# A minibinder against the helical face of a bacterial antitoxin

A glutamate within reach of two binder helices marked the site on the target, the antitoxin subunit of a toxin-antitoxin system from Gammaproteobacteria. It lay at the end of a strip of leucine and alanine bordered by charged residues.

Target sequence: MRPLDDLLDECELHILAIHEAMLRCPQPLTVSHFATRNPDLIAALDQFAYRFAKLQDTMSVQLFRRFALDALHEPVESMPVIDILNLLERYRYLPSTLRWQEIREIRNQITHEYCMDHGELIETLGIAFGMVAEMFGIVTTLKKAVSPLIKTPD

Starting minibinder, 88 residues: MESPRERFLRLLDALADADDIDISELKELLGLMQEVFPDNPESRSEFVDYAADYWEARKFSDDDDERDEARRAFNSYLRQVARRLRAE

Predicted complex (target, then binder):
């Protein structure tokens, strides 16, 4: 199992990649922007989609469980992901389990893009653009919680 | 006094030959990269993408071939960036 610090560093690199990709995109993102078939925009959207999915997967599959184990000392080794989300919500490290499941659903739609027309894809990516600040905030909260000051309250 | 560009090139050369790059070295490299490419978001995006791939590949600790391949790919990329900058 990967160290908690290594997972946090990986998430920060995904966050930086997402941020850089978004700087290359119009905000708000509209179907008319995609209609020009600008290859630079297409490449930026591909990078965003890839890193959004990587960040969501890393947080859901590895980070939340490892944080609960190492920082909260909870016995979550075999716990289903939904129960880990509810645990982190009770601790107030995750604002909302329901909202996280909505973010996961957007990630699932993005990874199955071949089933979408351009309008559906652009709309889904636009929704994902609106979700990134929430994901970034959760990583920041978890990182602060593992700092020496957070682990040993004043 | 060493400029951010000079320091970035020196770090690129040093790390391209290193057996491993730790997180503090990677963060220093990324910080310098952002100073060197302030008006080139495509170059910044590319660099961050390679760095993220490299860091993620560390999870293959029990498969030396995959980890070595990722290390060699990142080394090659760092050399390419140095060459591009020197050709400017």
């Amino acid at each position: 199992m990967r160290p908690l610090d290594d997972l946090l560093d990986e998430c920060e690199l995904h966050i930086l990649a997402i941020h850089e990709a978004m700087l290359r995109c119009p905000q708000p993102l509209t179907v008319s922007h995609f209609a020009t078939r600008n290859p630079d925009l297409i490449a930026a959207l591909d990078q965003f989609a890839y890193r959004f999915a990587k960040l969501q997967d890393t947080m859901s599959v590895q980070l939340f469980r490892r944080f609960a184990l190492d920082a909260l000392h909870e016995p979550v080794e075999s716990m289903p992901v939904i129960d880990i989300l509810n645990l982190l919500e009770r601790y107030r490290y995750l604002p909302s389990t329901l909202r996280w499941q909505e973010i996961r659903e957007i990630r699932n739609q993005i990874t199955h893009e071949y089933c979408m027309d351009h309008g559906e894809l652009i709309e889904t990516l636009g929704i994902a653009f609106g979700m990134v600040a929430e994901m970034f905030g959760i990583v920041t909260t978890l990182k602060k919680a593992v700092s020496p000051l957070i682990k040993t309250p004043d | 006094m060493e400029s951010p560009r000079e320091r970035f090139l020196r770090l690129l050369d040093a790390l391209a030959d290193a057996d491993d790059i730790d997180i503090s070295e990677l963060k220093e490299l990324l910080g310098l990269m952002q100073e060197v490419f302030p008006d080139n978001p495509e170059s910044r995006s590319e660099f961050v993408d390679y760095a993220a791939d490299y860091w993620e590949a560390r999870k293959f600790s029990d498969d030396d071939d995959e980890r070595d391949e990722a290390r060699r790919a990142f080394n090659s990329y760092l050399r390419q960036v140095a060459r591009r900058l020197r050709a400017e």

All structures and binding changes described here came from computation, with none measured in the laboratory.

That glutamate, target Glu20, met Gln34 from the binder's second helix and Arg44 from its third. The third helix continued across target Ala17, Leu16 and Leu13 toward Asp6. Each step tested one mutation against the parent sequence, meaning the best design up to that point.

## Along the third helix

Arg58→Asn, near the end of the third helix, ranked worse. The arginine had only brushed target Asp6, and the asparagine kept no steady contact. Nearby, binder Trp55 lost its hydrogen bonding to Asp6 and binder Ala52 came away from target Leu13, so the cost may have been indirect.

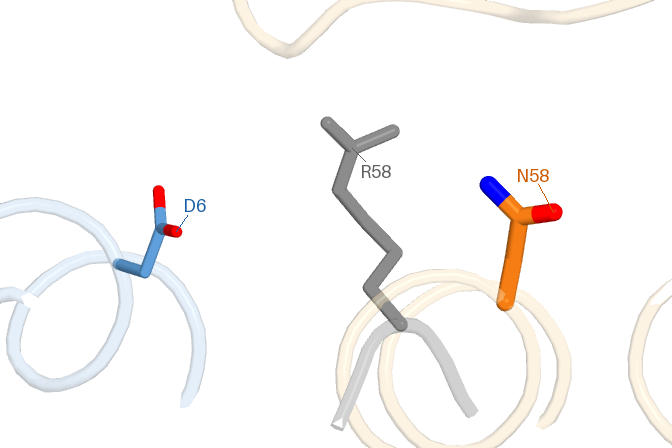
Arg58→Asn near target Asp6, with the old side chain in gray, the new one in orange and the target in blue. In every panel, a dashed line is a polar contact in that particular model; only those that persist from model to model count as bonds in the text.

At the other end of the helix, Pro41→Gln was predicted to be tolerated, with no gain. Glutamine rested against target Arg24 just as proline had, and the starting design remained the parent sequence.

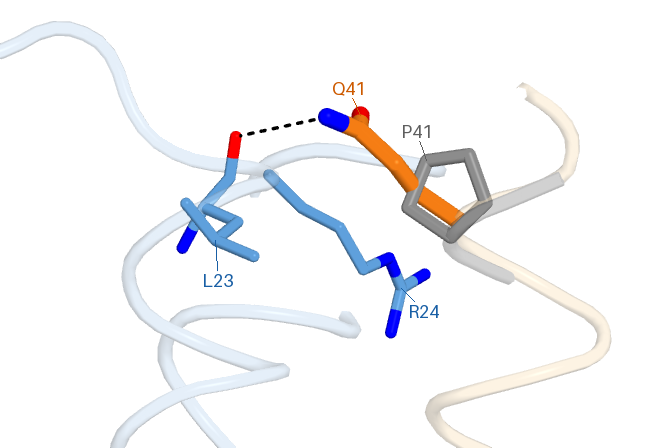
Pro41→Gln beside target Leu23 and Arg24.

Val48→Ala, in mid-helix, came out ahead in the prediction and was carried forward. Both side chains touched target Leu16 and Ala17. Binder Ser45 gained packing against target Glu20, and binder Asp49 against target Gln47, while binder Arg44 lost its packing on Glu20 and Trp55 its hydrogen bond to the target's Asp6 side chain. The smaller residue may have let the helix settle more comfortably.

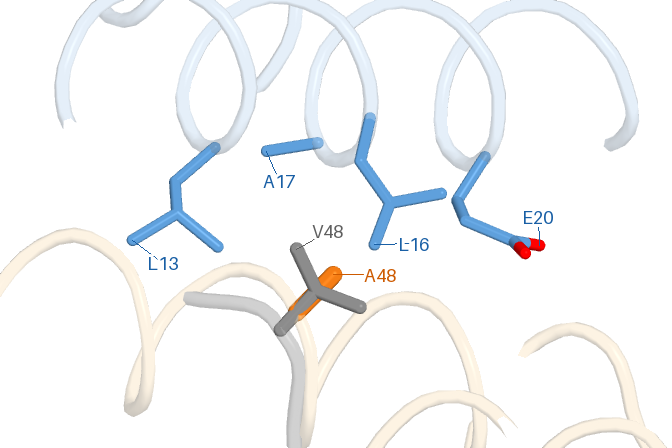
Val48→Ala among target Leu13, Leu16, Ala17 and Glu20.

## The amino terminus and the start of the third helix

Met1→Ser left the ranking about the same and was not kept. Neither residue in this terminal loop made steady contact with the target.

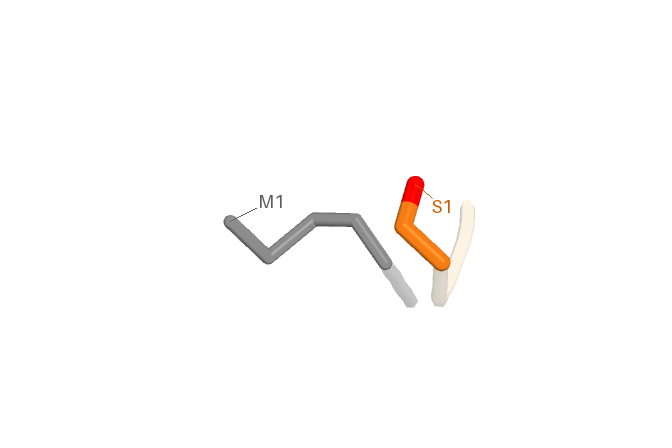
Met1→Ser, with no target residue close enough to draw.

Pro41→Leu was predicted to improve binding and joined Ala48 in the parent sequence. Leucine kept proline's contact with target Arg24 and also reached target Leu23, while binder Arg44 regained its packing against Glu20. Since glutamine had brought no benefit here, the gain probably came from added hydrophobic contact more than from removing proline.

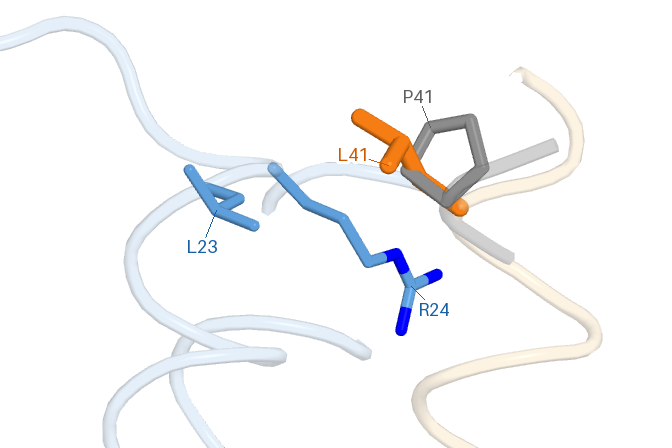
Pro41→Leu beside target Leu23 and Arg24.

## The central salt bridges

With Asp49→Glu, the design ranked about level, and aspartate stayed. Both mid-helix acids packed against target Gln47 and formed a salt bridge and a backbone hydrogen bond with target Arg51. The longer glutamate also leaned on Arg51, to no evident advantage.

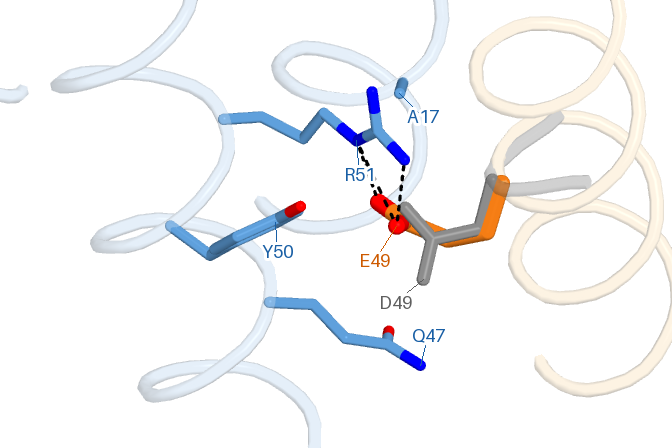
Asp49→Glu with target Ala17, Gln47, Tyr50 and Arg51.

Arg44→Leu gave a far poorer predicted binder. Arginine had lain against target Glu20 and paired with its charge, whereas leucine scarcely reached it. Binder Leu26 also lost contact with target Leu13. A hydrocarbon side chain cannot replace a salt bridge, which likely explained much of the drop.

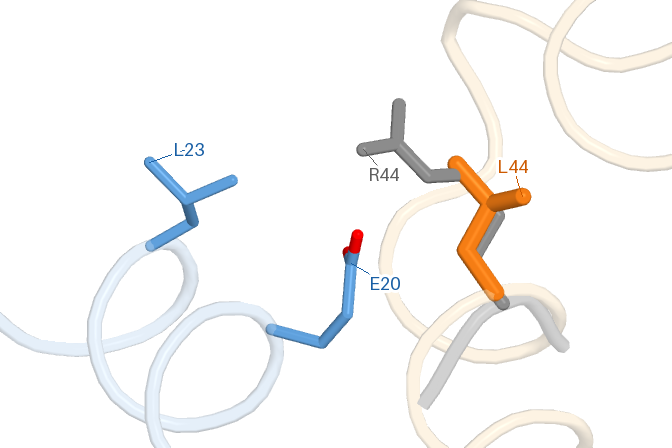
Arg44→Leu near target Glu20 and Leu23.

## Around target Leu13

Ala51→Asp, in the third helix, came out far behind in the prediction. Alanine had lightly touched target Leu13. The variant could not be placed reliably on the target, so no new contacts could be read, but a charge beside that leucine would plausibly be costly to bury.

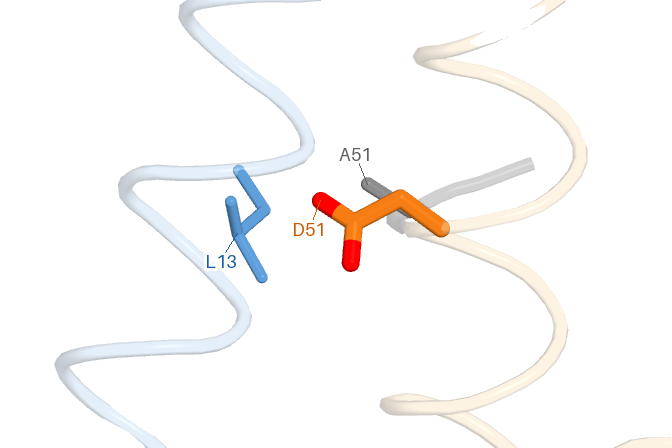
Ala51→Asp near target Leu13, with the variant laid onto the earlier design's pose.

In the second helix, Ile23→Tyr was predicted to impair binding. Tyrosine retained isoleucine's packing against target Asp9, reached Leu13 and hydrogen-bonded to Glu12. However, packing was lost between binder Trp55 and target Asp6, and between binder Glu56 and target Lys54. The larger ring may have won its contacts at the neighboring helix's expense.

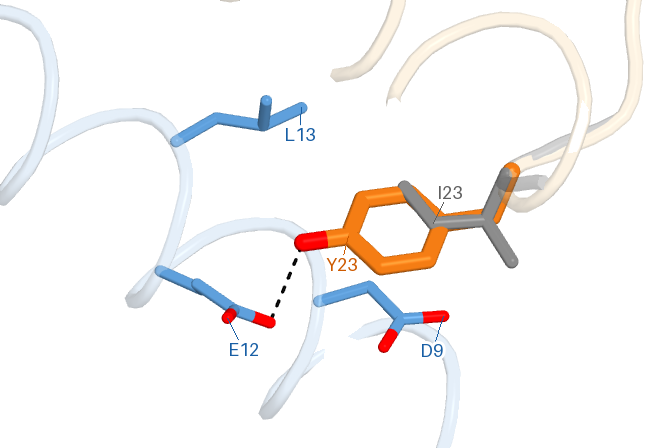
Ile23→Tyr with target Asp9, Glu12 and Leu13.

## The rim near target Arg2 and Arg51

Phe60→Gly, in the loop after the third helix, made little predicted difference and was not retained. Phenylalanine had no steady target partner, and glycine only grazed target Arg2. Target Lys54 lost its packing with binder Glu56 but also its proximity to the like-charged binder Lys59, changes that may have offset each other.

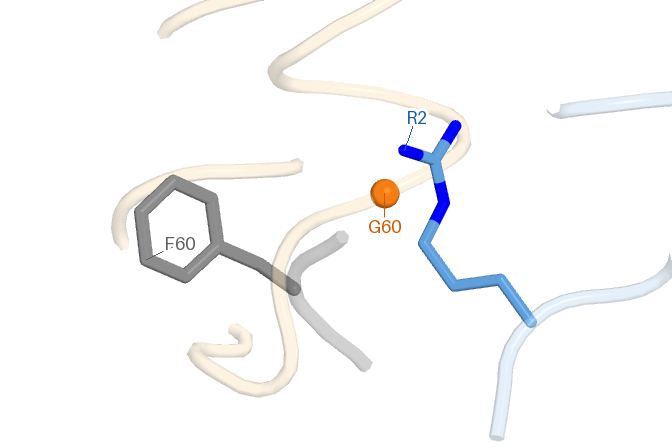
Phe60→Gly near target Arg2, with the old binder laid onto the new pose.

Back in the third helix, Asp53→Trp ranked alongside the parent sequence, which stayed as it was. The aspartate's salt bridge with target Arg51 gave way to a glancing touch. Binder Ala52 now packed against Arg51, and binder Glu56 shifted its packing from target Lys54 to His14, perhaps compensating.

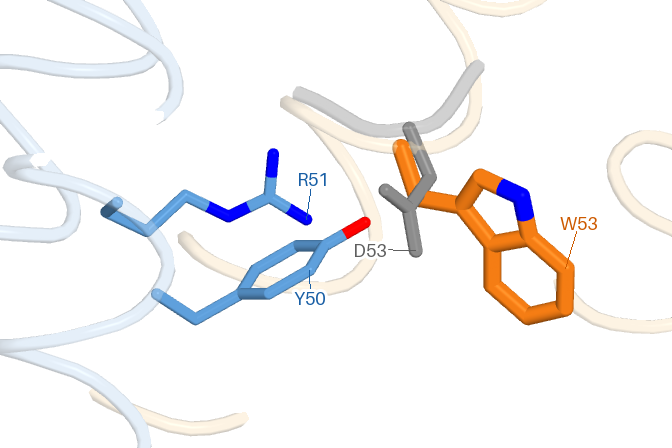
Asp53→Trp beside target Tyr50 and Arg51.

Asp53→Pro was predicted to be severely damaging, and no dependable bound arrangement emerged. Losing the salt bridge to target Arg51 seemed an insufficient cause, because tryptophan had lost it too. More likely proline, which lacks a backbone amide hydrogen, disrupted the helix.

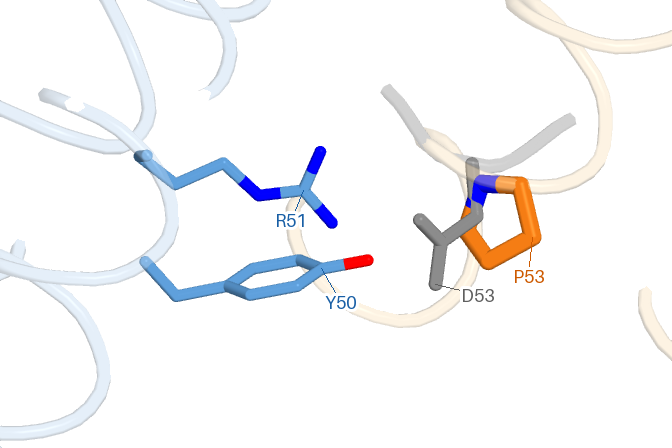
Asp53→Pro beside target Tyr50 and Arg51, with the variant laid onto the earlier design's pose.

The next step, Asp53→Tyr, was predicted to be neutral and was not adopted. Like tryptophan, tyrosine gave up the salt bridge and merely skimmed target Arg51, with the same shifts at binder Ala52 and Glu56. This supported the idea that the position depended more on a helical backbone than on charge.

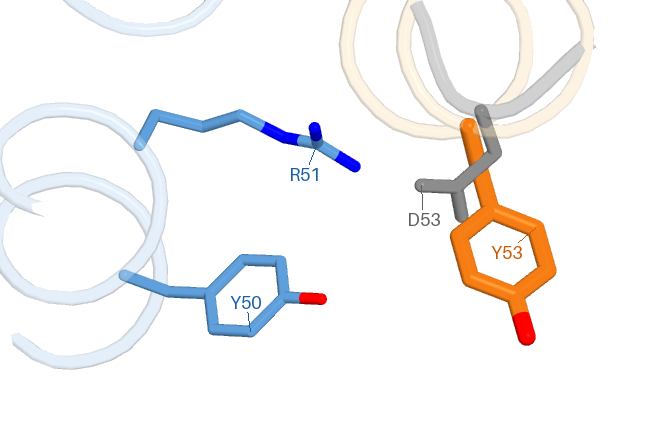
Asp53→Tyr beside target Tyr50 and Arg51.

## Facing target Glu20 and His14

Arg44→Val ranked far worse. Valine still packed against target Glu20 but offered no salt bridge. Binder Leu26, Ala48 and Trp55 lost packing with target Leu13, Leu16 and Asp6, respectively, although binder Ile23 gained contact with Leu13. Together with the leucine result, this suggested that the charge pair helped seat the whole binder.

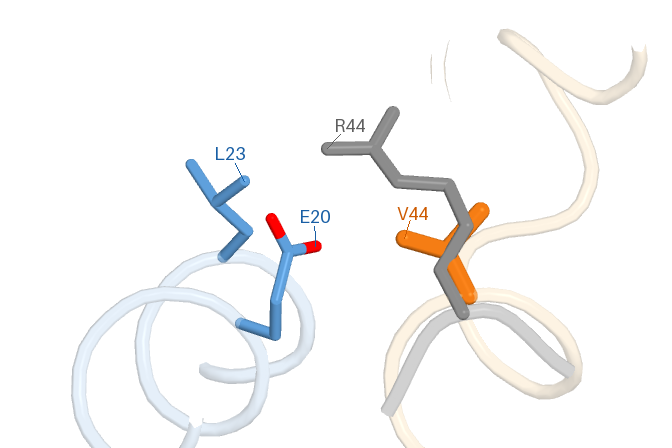
Arg44→Val near target Glu20 and Leu23.

Ala52→Asn, further along the same helix, came out behind in the prediction. Asparagine kept alanine's contact with target Leu13, touched Arg51, and hydrogen-bonded to the His14 side chain and the backbone of Leu13 and His14. Binder Glu56 also reached His14. Yet binder Leu26, Ser45 and Ala48 lost packing with target Leu13, Glu20 and Leu16, respectively. The new polar bonds apparently did not repay the disturbed fit.

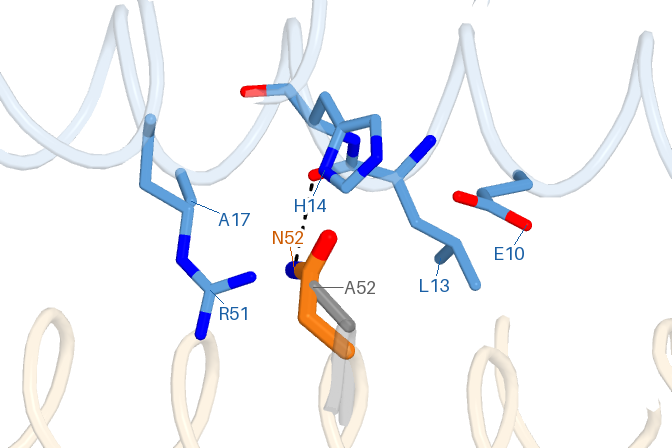
Ala52→Asn among target Glu10, Leu13, His14, Ala17 and Arg51.

## The interface as a whole

The best design combined Val48→Ala and Pro41→Leu. It was a far better predicted binder than the start, and its interface was modelled with confidence.

Final sequence: MESPRERFLRLLDALADADDIDISELKELLGLMQEVFPDNLESRSEFADYAADYWEARKFSDDDDERDEARRAFNSYLRQVARRLRAE

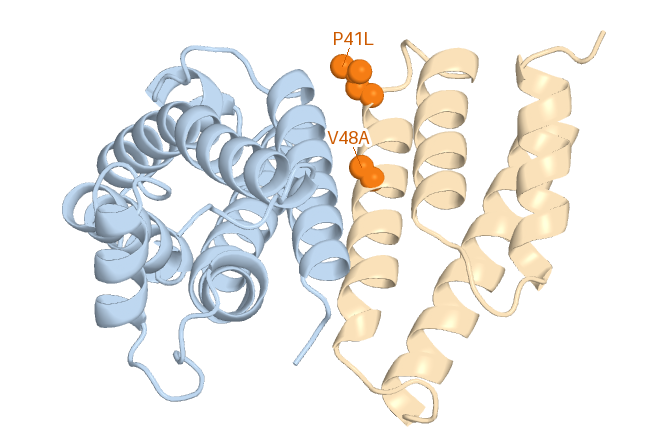
The final complex, with the target in pale blue, the binder in pale orange and the mutated side chains, Leu41 and Ala48, as orange spheres.

The predictions favored a binder whose third helix lay close along the target, with leucine at 41 reaching target Leu23, arginine at 44 pairing with target Glu20, and small alanines at 48, 51 and 52 facing the strip of Leu13, Leu16 and Ala17. Either acid served at 49, opposite target Arg51. Isoleucine was preferred to tyrosine at 23, and arginine to asparagine at 58, where it formed a salt bridge with target Asp6 in the final model. Binder Trp55 spread over target Asp6, Asp9, Glu10 and Leu13, and binder Leu26, Lys27, Leu30, Gln34, Ser45 and Glu56 added further contacts, though none of these was varied.

Positions 1 and 60 tolerated the replacements tried, and 53 accepted aromatic rings. The predictions disfavored hydrophobic substitutes for Arg44, an acid at 51, proline at 53, and larger side chains that gained local contacts while loosening the packing elsewhere.